# Side-chain substitutions in a minibinder against a Dyadobacter dehydratase

The target is 3-hydroxyacyl-[acyl-carrier-protein] dehydratase from Dyadobacter.

Target sequence: MFLNSLYTVRSIDQEEGVIMAEIRLDASHPIYRGHFPGMPVTPGVIQLEIVKEIMQQHLGRKLRLKNMRTCKFLQILNPEETPVVNIGIKFTDGEFLEVMSSGSFKETVYFKAQSSYA

Starting binder sequence: EEFEEGELVVPYYPEDGKPVPVFALRQTEKGWTIIDVNKKATEEARKQAKKEAELFAELFDLELV

Folding the sequences together gives this model.
Amino acid sequence: MFLNSLYTVRSIDQEEGVIMAEIRLDASHPIYRGHFPGMPVTPGVIQLEIVKEIMQQHLGRKLRLKNMRTCKFLQILNPEETPVVNIGIKFTDGEFLEVMSSGSFKETVYFKAQSSYA
Amino acid sequence: EEFEEGELVVPYYPEDGKPVPVFALRQTEKGWTIIDVNKKATEEARKQAKKEAELFAELFDLELV
Repeated sequence: MFLNSLYTVRSIDQEEGVIMAEIRLDASHPIYRGHFPGMPVTPGVIQLEIVKEIMQQHLGRKLRLKNMRTCKFLQILNPEETPVVNIGIKFTDGEFLEVMSSGSFKETVYFKAQSSYA
Repeated sequence: EEFEEGELVVPYYPEDGKPVPVFALRQTEKGWTIIDVNKKATEEARKQAKKEAELFAELFDLELV
């Protein structure tokens, strides 16, 4: 779990089927030692794990990835340059949890994904 | 918009520019397979992306086949 280790949630707004979370990344986290000296990079899989963690906290249950419908990593997320990221989530909780997610700051979008969870 | 449904992109991260796709993880009836989607990637980029694919499998509890 990366919550309160790699990142903290600074604020979270929610309404039916929508979550908007502002997070802060910790550039001193051990994962950045291997990614990369002089240029820290937040791996795309970690960005997706953050979305899963936020959803698990919101729903109060564990989630297991069922399908990755779309997944795009659009810009490199450097926690020294961009320590604050807005995580946008739209979801529908039916037979499977359907999640549309993105991470952005100002005009830059770092990732977009559409996934389903059991 | 270029990715096929059911595939997860695994990139490498150049010093300047944006993430570059190297592998895709594709779900099959037996588990997930690693697909080479960038024949031009260097061996270093492939090593990096392979580590990212393995981390993905660990974090999302995927069986790589």

All structures and changes in binding described here come from prediction, not experiment.

1. Glu2→Gln, Gln48→Ile, Glu52→Thr and Phe56→Glu together are expected to hurt binding badly. In the starting binder's helix, Gln48 rests on target Phe36, Glu52 hydrogen-bonds to target His35, and Phe56 lies against target Val45, Leu48 and Leu65. The variant cannot be placed reliably on the target. Putting a charge against the nonpolar patch under position 56 is a plausible cause, though it is not tested alone.

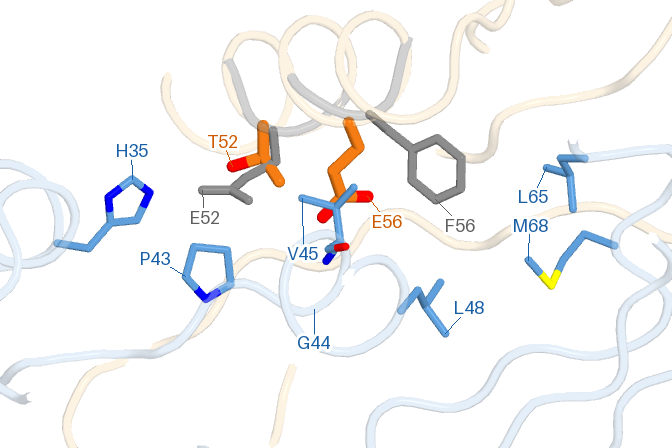
Phe56→Glu and Glu52→Thr, laid onto the earlier pose near target His35, Val45, Leu48 and Leu65, with old side chains gray, new ones orange and target residues blue. Dashes in these pictures mark polar contacts in a single prediction; the text follows the consensus of the predictions, so the two can differ.

2. Pro19→Trp with Phe60→Trp is also expected to hurt greatly. In the binder's loop, Trp19 keeps proline's contacts with target Phe73, Gln75 and Ile76 and adds Val41. On the helix, Trp60 leaves target Val45 and reaches Met68 and Tyr117. The binder shifts, and its Gly6 loses a backbone hydrogen bond to target Met68. The larger rings seem to win local contacts at the expense of the overall fit.

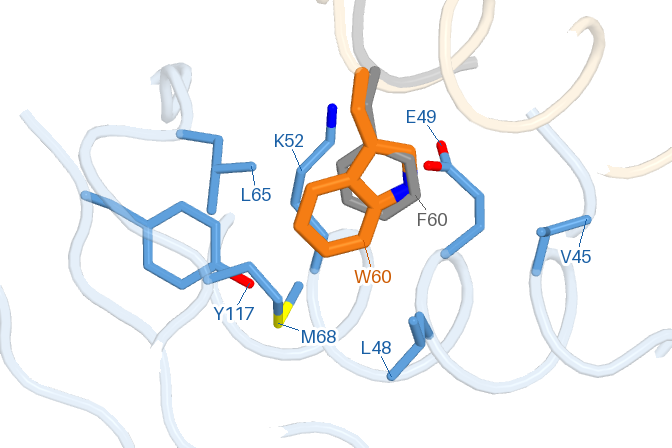
Phe60→Trp among target Val45, Leu48, Glu49, Lys52, Leu65, Met68 and Tyr117.

3. The variant with Gly6→Ala, Leu8→Lys, Leu55→Asp and Phe60→Ile is expected to hurt severely. Binder Gly6 and Leu8 originally meet target Met68, Leu55 covers target Val45 and Ile46, and Phe60 lies along the same target helix. No dependable binding arrangement remains, perhaps because charged groups replace leucines that face nonpolar surfaces.

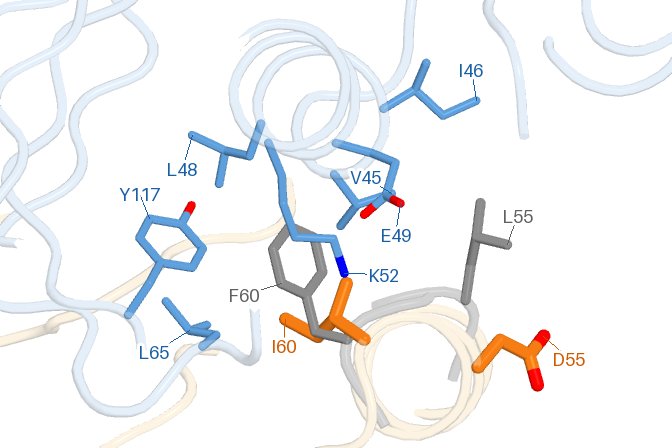
Phe60→Ile and Leu55→Asp beside target Val45, Ile46, Leu48 and Leu65.

4. Glu1→Trp and Pro14→Trp are expected to hurt. Trp1 only grazes the target, while Trp14 settles against target Val41 and Ile76, improving on proline's faint contact. However, binder Tyr13 loses target Phe36 and Val41, and Pro11 loses target Phe73. The new loop ring may compete with its neighbor for the same surface.

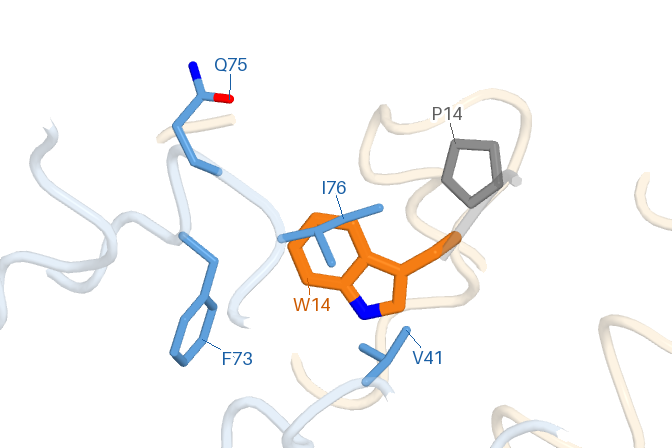
Pro14→Trp near target Val41, Phe73, Gln75 and Ile76.

5. Pairing Leu8→Asn with Tyr13→Trp is expected to hurt. Asn8 still meets target Met68, but an amide is a poorer partner for methionine. Trp13 covers more of the target, adding His35 and Phe73, yet lacks tyrosine's hydrogen bond to the backbone of target Gly44. Either change could account for the result.

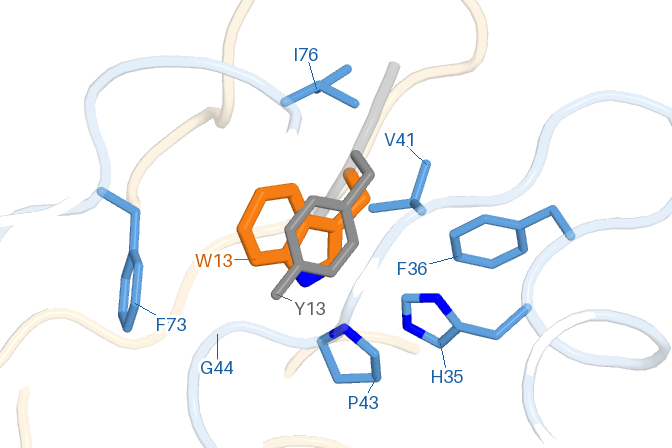
Tyr13→Trp among target His35, Phe36, Val41, Pro43, Gly44, Phe73 and Ile76.

6. Phe3→Tyr and Asp61→Glu are expected to help. Position 3 gives up its contact with target Lys72 and only brushes Cys71. Asp61 has no stable partner, whereas the longer Glu61 forms salt bridges with target Lys62 and Arg64. Binder Glu52 also gains a hydrogen bond to the backbone of target Val45. Glutamate's reach is a likely explanation, but the substitutions are not separated. Both carry forward in the best design so far.

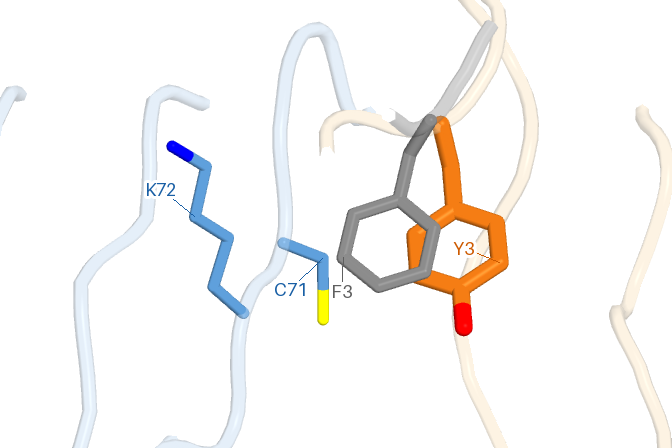
Phe3→Tyr beside target Cys71 and Lys72.

7. Against that design, Phe56→Leu with Leu59→Lys is expected to hurt. The smaller Leu56 keeps target Val45 but loses Leu48. Lys59 retains target Phe2 and a backbone hydrogen bond to target Lys52, but loses contact with target Glu49 despite their opposite charges. Binder Phe60 also slips off target Val45, suggesting that the helix sits less snugly.

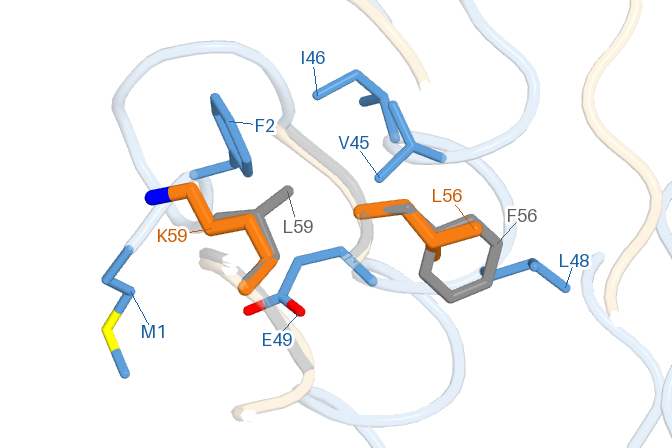
Leu59→Lys and Phe56→Leu near target Phe2, Val45, Leu48 and Glu49.

8. Combining Glu5→Arg, Glu7→Gln, Glu15→Arg and Phe56→Trp is expected to help. Trp56 holds target Val45 and Leu48 and extends to Met68, so this patch appears to have room for a larger ring. Gln7 gains a backbone hydrogen bond with target Met68. Arg5 loosens the contact with target Arg69, and Arg15 stays on target Met39. No single substitution can take the credit, and all four enter the best design so far.

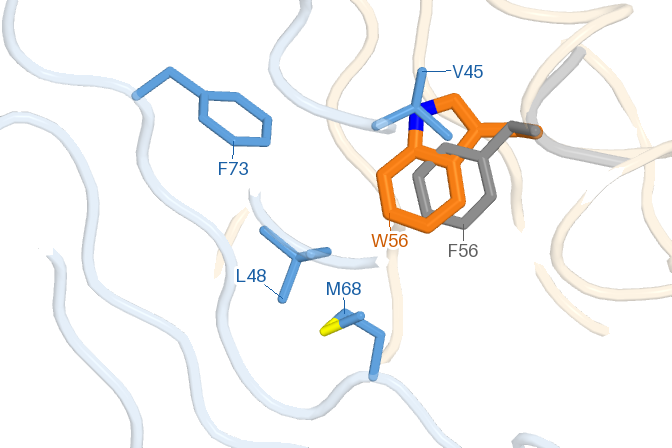
Phe56→Trp beside target Val45, Leu48, Met68 and Phe73.

9. In the binder's first strand, Leu8→Met and Pro11→Phe are expected to hurt considerably. Leu8 sits against target Leu65 and Met68, and Pro11 against target Phe73, but their replacements only skim the surface. Binder Tyr13 also loses its bond to target Gly44. Both new residues are hydrophobic, so shape probably matters here too.

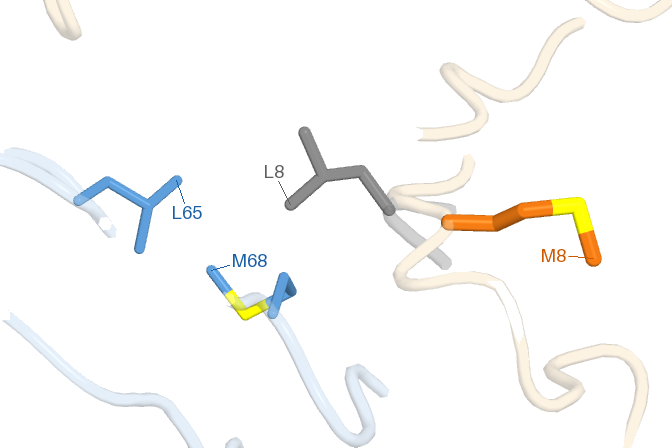
Leu8→Met next to target Leu65 and Met68.

10. Arg15→Lys with Pro19→Leu is expected to hurt a great deal. Lys15 scarcely reaches target Met39, and Leu19 keeps target Phe73 and Ile76 but loses Gln75. Binder Lys18 also leaves that glutamine, and Glu52 loses its bond to target Val45. Proline restricts the backbone and may hold this loop in a useful shape.

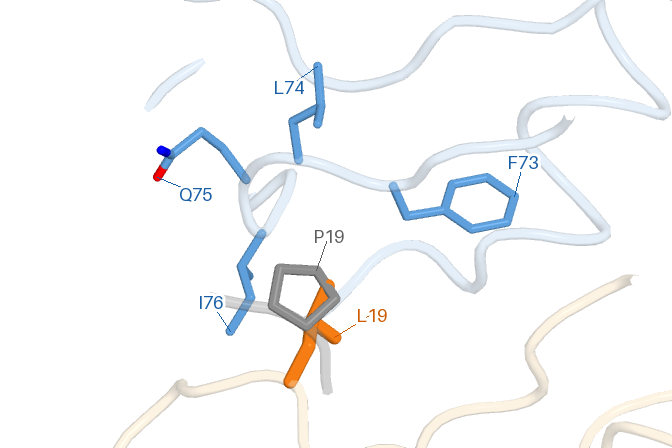
Pro19→Leu near target Phe73, Leu74, Gln75 and Ile76.

11. Together, Gly6→Pro, Arg15→Met, Gln27→Phe and Gln48→Leu are expected to hurt sharply. Contacts at binder positions 15, 27 and 48 hardly change, but position 6 loses its backbone hydrogen bond to target Met68. Proline has no backbone NH and little of glycine's flexibility, which makes it the likeliest cause.

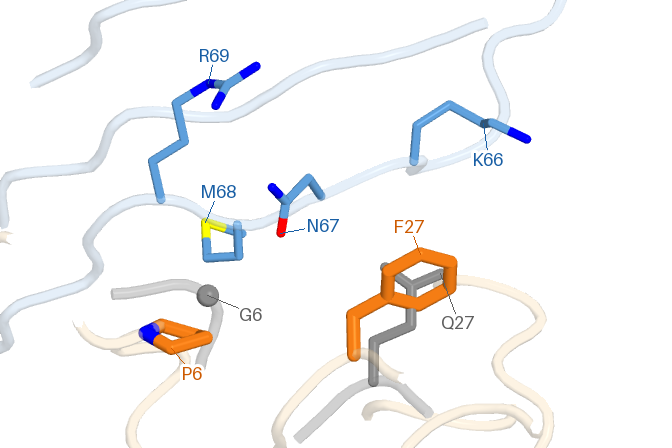
Gly6→Pro and Gln27→Phe beside target Lys66, Asn67, Met68 and Arg69.

12. Val9→Tyr, Lys18→Glu, Pro19→Ile and Val20→Ile are expected to hurt. Val9 fits against target Cys71 and Phe73, whereas Tyr9 only brushes the latter, and binder Pro11 loses that ring too. Glu18 drops lysine's contact with target Gln75. Ile19 keeps proline's partners, and position 20 stays off the interface. Excess bulk at 9 or charge reversal at 18 could be responsible.

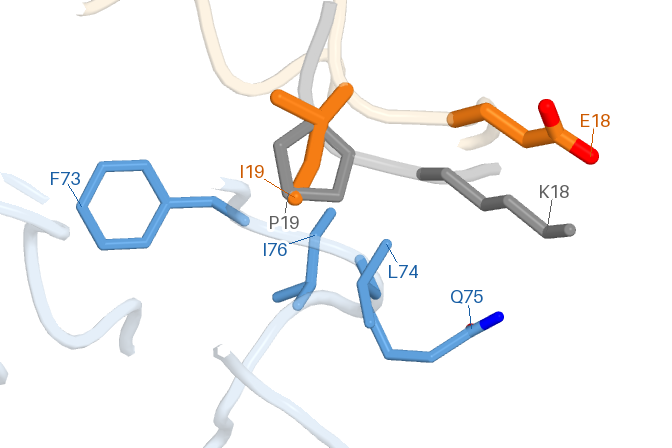
Pro19→Ile and Lys18→Glu near target Phe73, Gln75 and Ile76.

13. Introducing Glu52→Gln and Leu59→Gln is expected to hurt severely. Binder Glu52 hydrogen-bonds to the backbone of target Gly44 and Val45, and Leu59 lies on target Phe2 and Glu49; the variant has no trustworthy placement. Target Gly44 and Val45 begin a helix, where exposed NH groups generally favor a negative charge. Losing that charge, leucine's nonpolar surface, or both may explain the outcome.

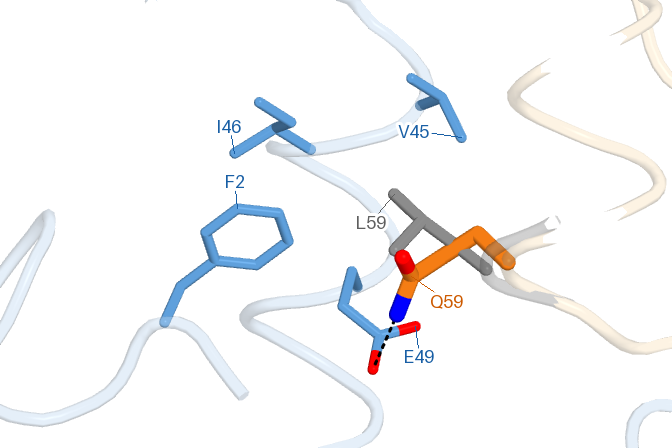
Leu59→Gln among target Phe2, Val45, Ile46 and Glu49.

14. Pro19→Ala, Glu52→Leu, Leu55→Arg and Trp56→Gln are expected to hurt greatly. Binder positions 52, 55 and 56 all converge on target Val45. Leu52 cannot make side-chain hydrogen bonds, while Arg55 and Gln56 bring polar groups to a hydrophobic surface. The variant's position on the target is uncertain, so these explanations rest on the earlier contacts.

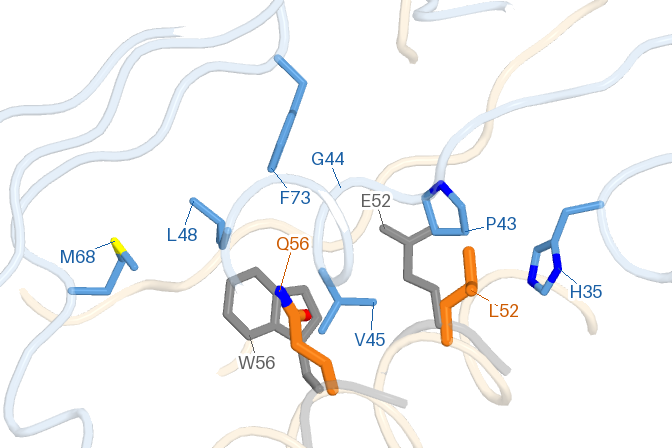
Glu52→Leu and Trp56→Gln near target Pro43, Gly44, Val45, Leu48 and Met68.

15. The combination of Arg5→Val, Val9→Trp, Arg15→Val and Pro19→Tyr is expected to hurt badly. Position 5 remains marginal and Tyr19 keeps proline's partners, but the short Val15 loses target Met39. Trp9 leaves target Cys71 and only grazes Phe73, which binder Pro11 again loses. As with tyrosine, a large ring seems to fit poorly at position 9.

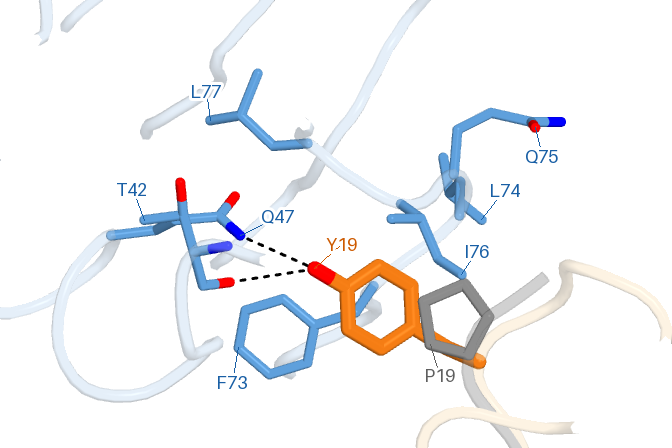
Pro19→Tyr with target Phe73, Gln75, Ile76 and surrounding residues.

16. Tyr13→Val and Glu52→Ala are expected to hurt substantially. Tyr13 spans target Phe36, Val41, Pro43 and Ile76, of which Val13 keeps only Val41, and Ala52 makes no lasting contact. Both positions lose their hydrogen bonds to target Gly44. The short side chains probably leave this region unanchored.

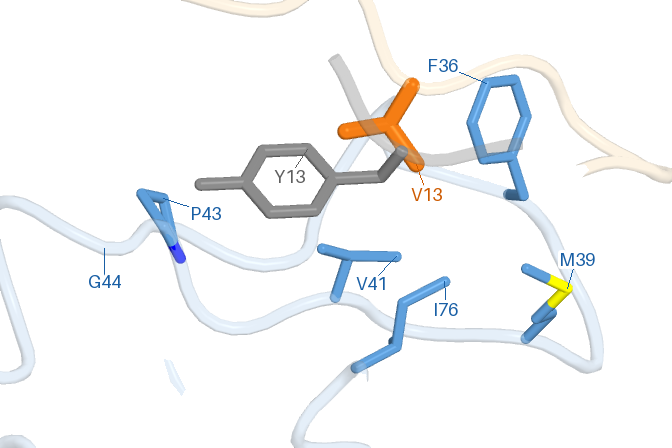
Tyr13→Val among target Phe36, Val41, Pro43, Gly44 and Ile76.

17. Gln7→Asn with Phe23→Leu is expected to help. Position 7 loses its backbone hydrogen bond to target Met68, while binder Glu4 gains one to target Cys71 and settles against Lys72. Position 23, in the second strand, has no stable target contact before or after. The N-terminal loop may sit differently, but the substituted residues' own contacts do not explain the gain. Both substitutions are kept.

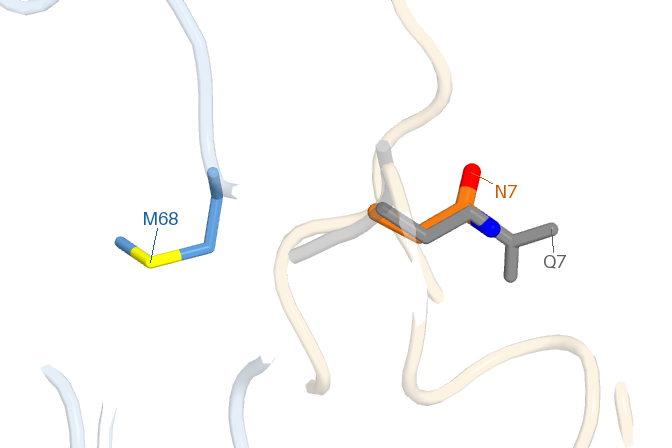
Gln7→Asn beside target Met68.

Variant 17 is the best design overall and is predicted to bind far better than the start. Its net substitutions are Phe3→Tyr, Glu5→Arg, Glu7→Asn, Glu15→Arg, Phe23→Leu, Phe56→Trp and Asp61→Glu.

Final binder sequence: EEYERGNLVVPYYPRDGKPVPVLALRQTEKGWTIIDVNKKATEEARKQAKKEAELWAELFELELV

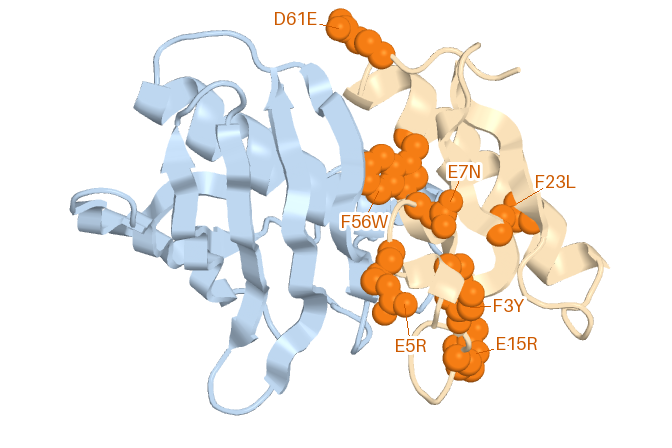
The final complex, with the target pale blue, the binder pale orange and side chains that differ from the start as orange spheres.

Because every variant combines substitutions, preferences at single positions are inferences. The predictions favor a hydrophobic face on the binder's helix, with Leu55, Leu59, Phe60 and a large aromatic at 56 covering target Phe2, Val45, Ile46, Leu48, Leu65 and Met68. Beside it, they favor binder Tyr13 and Glu52, which hydrogen-bond to the backbone where the target helix begins, and a glutamate at 61 that reaches target Lys62.

Along the target's strands, the predictions favor backbone pairing through binder Glu4 and Gly6, supported by the modest nonpolar side chains of Leu8, Val9, Pro11 and Pro19. They disfavor charged or polar residues on the hydrophobic helix face, large rings at binder positions 9, 11, 14 and 19, and replacement of Gly6, Tyr13, Pro19 or Glu52. They also argue against extra bulk that gains contacts by displacing existing ones.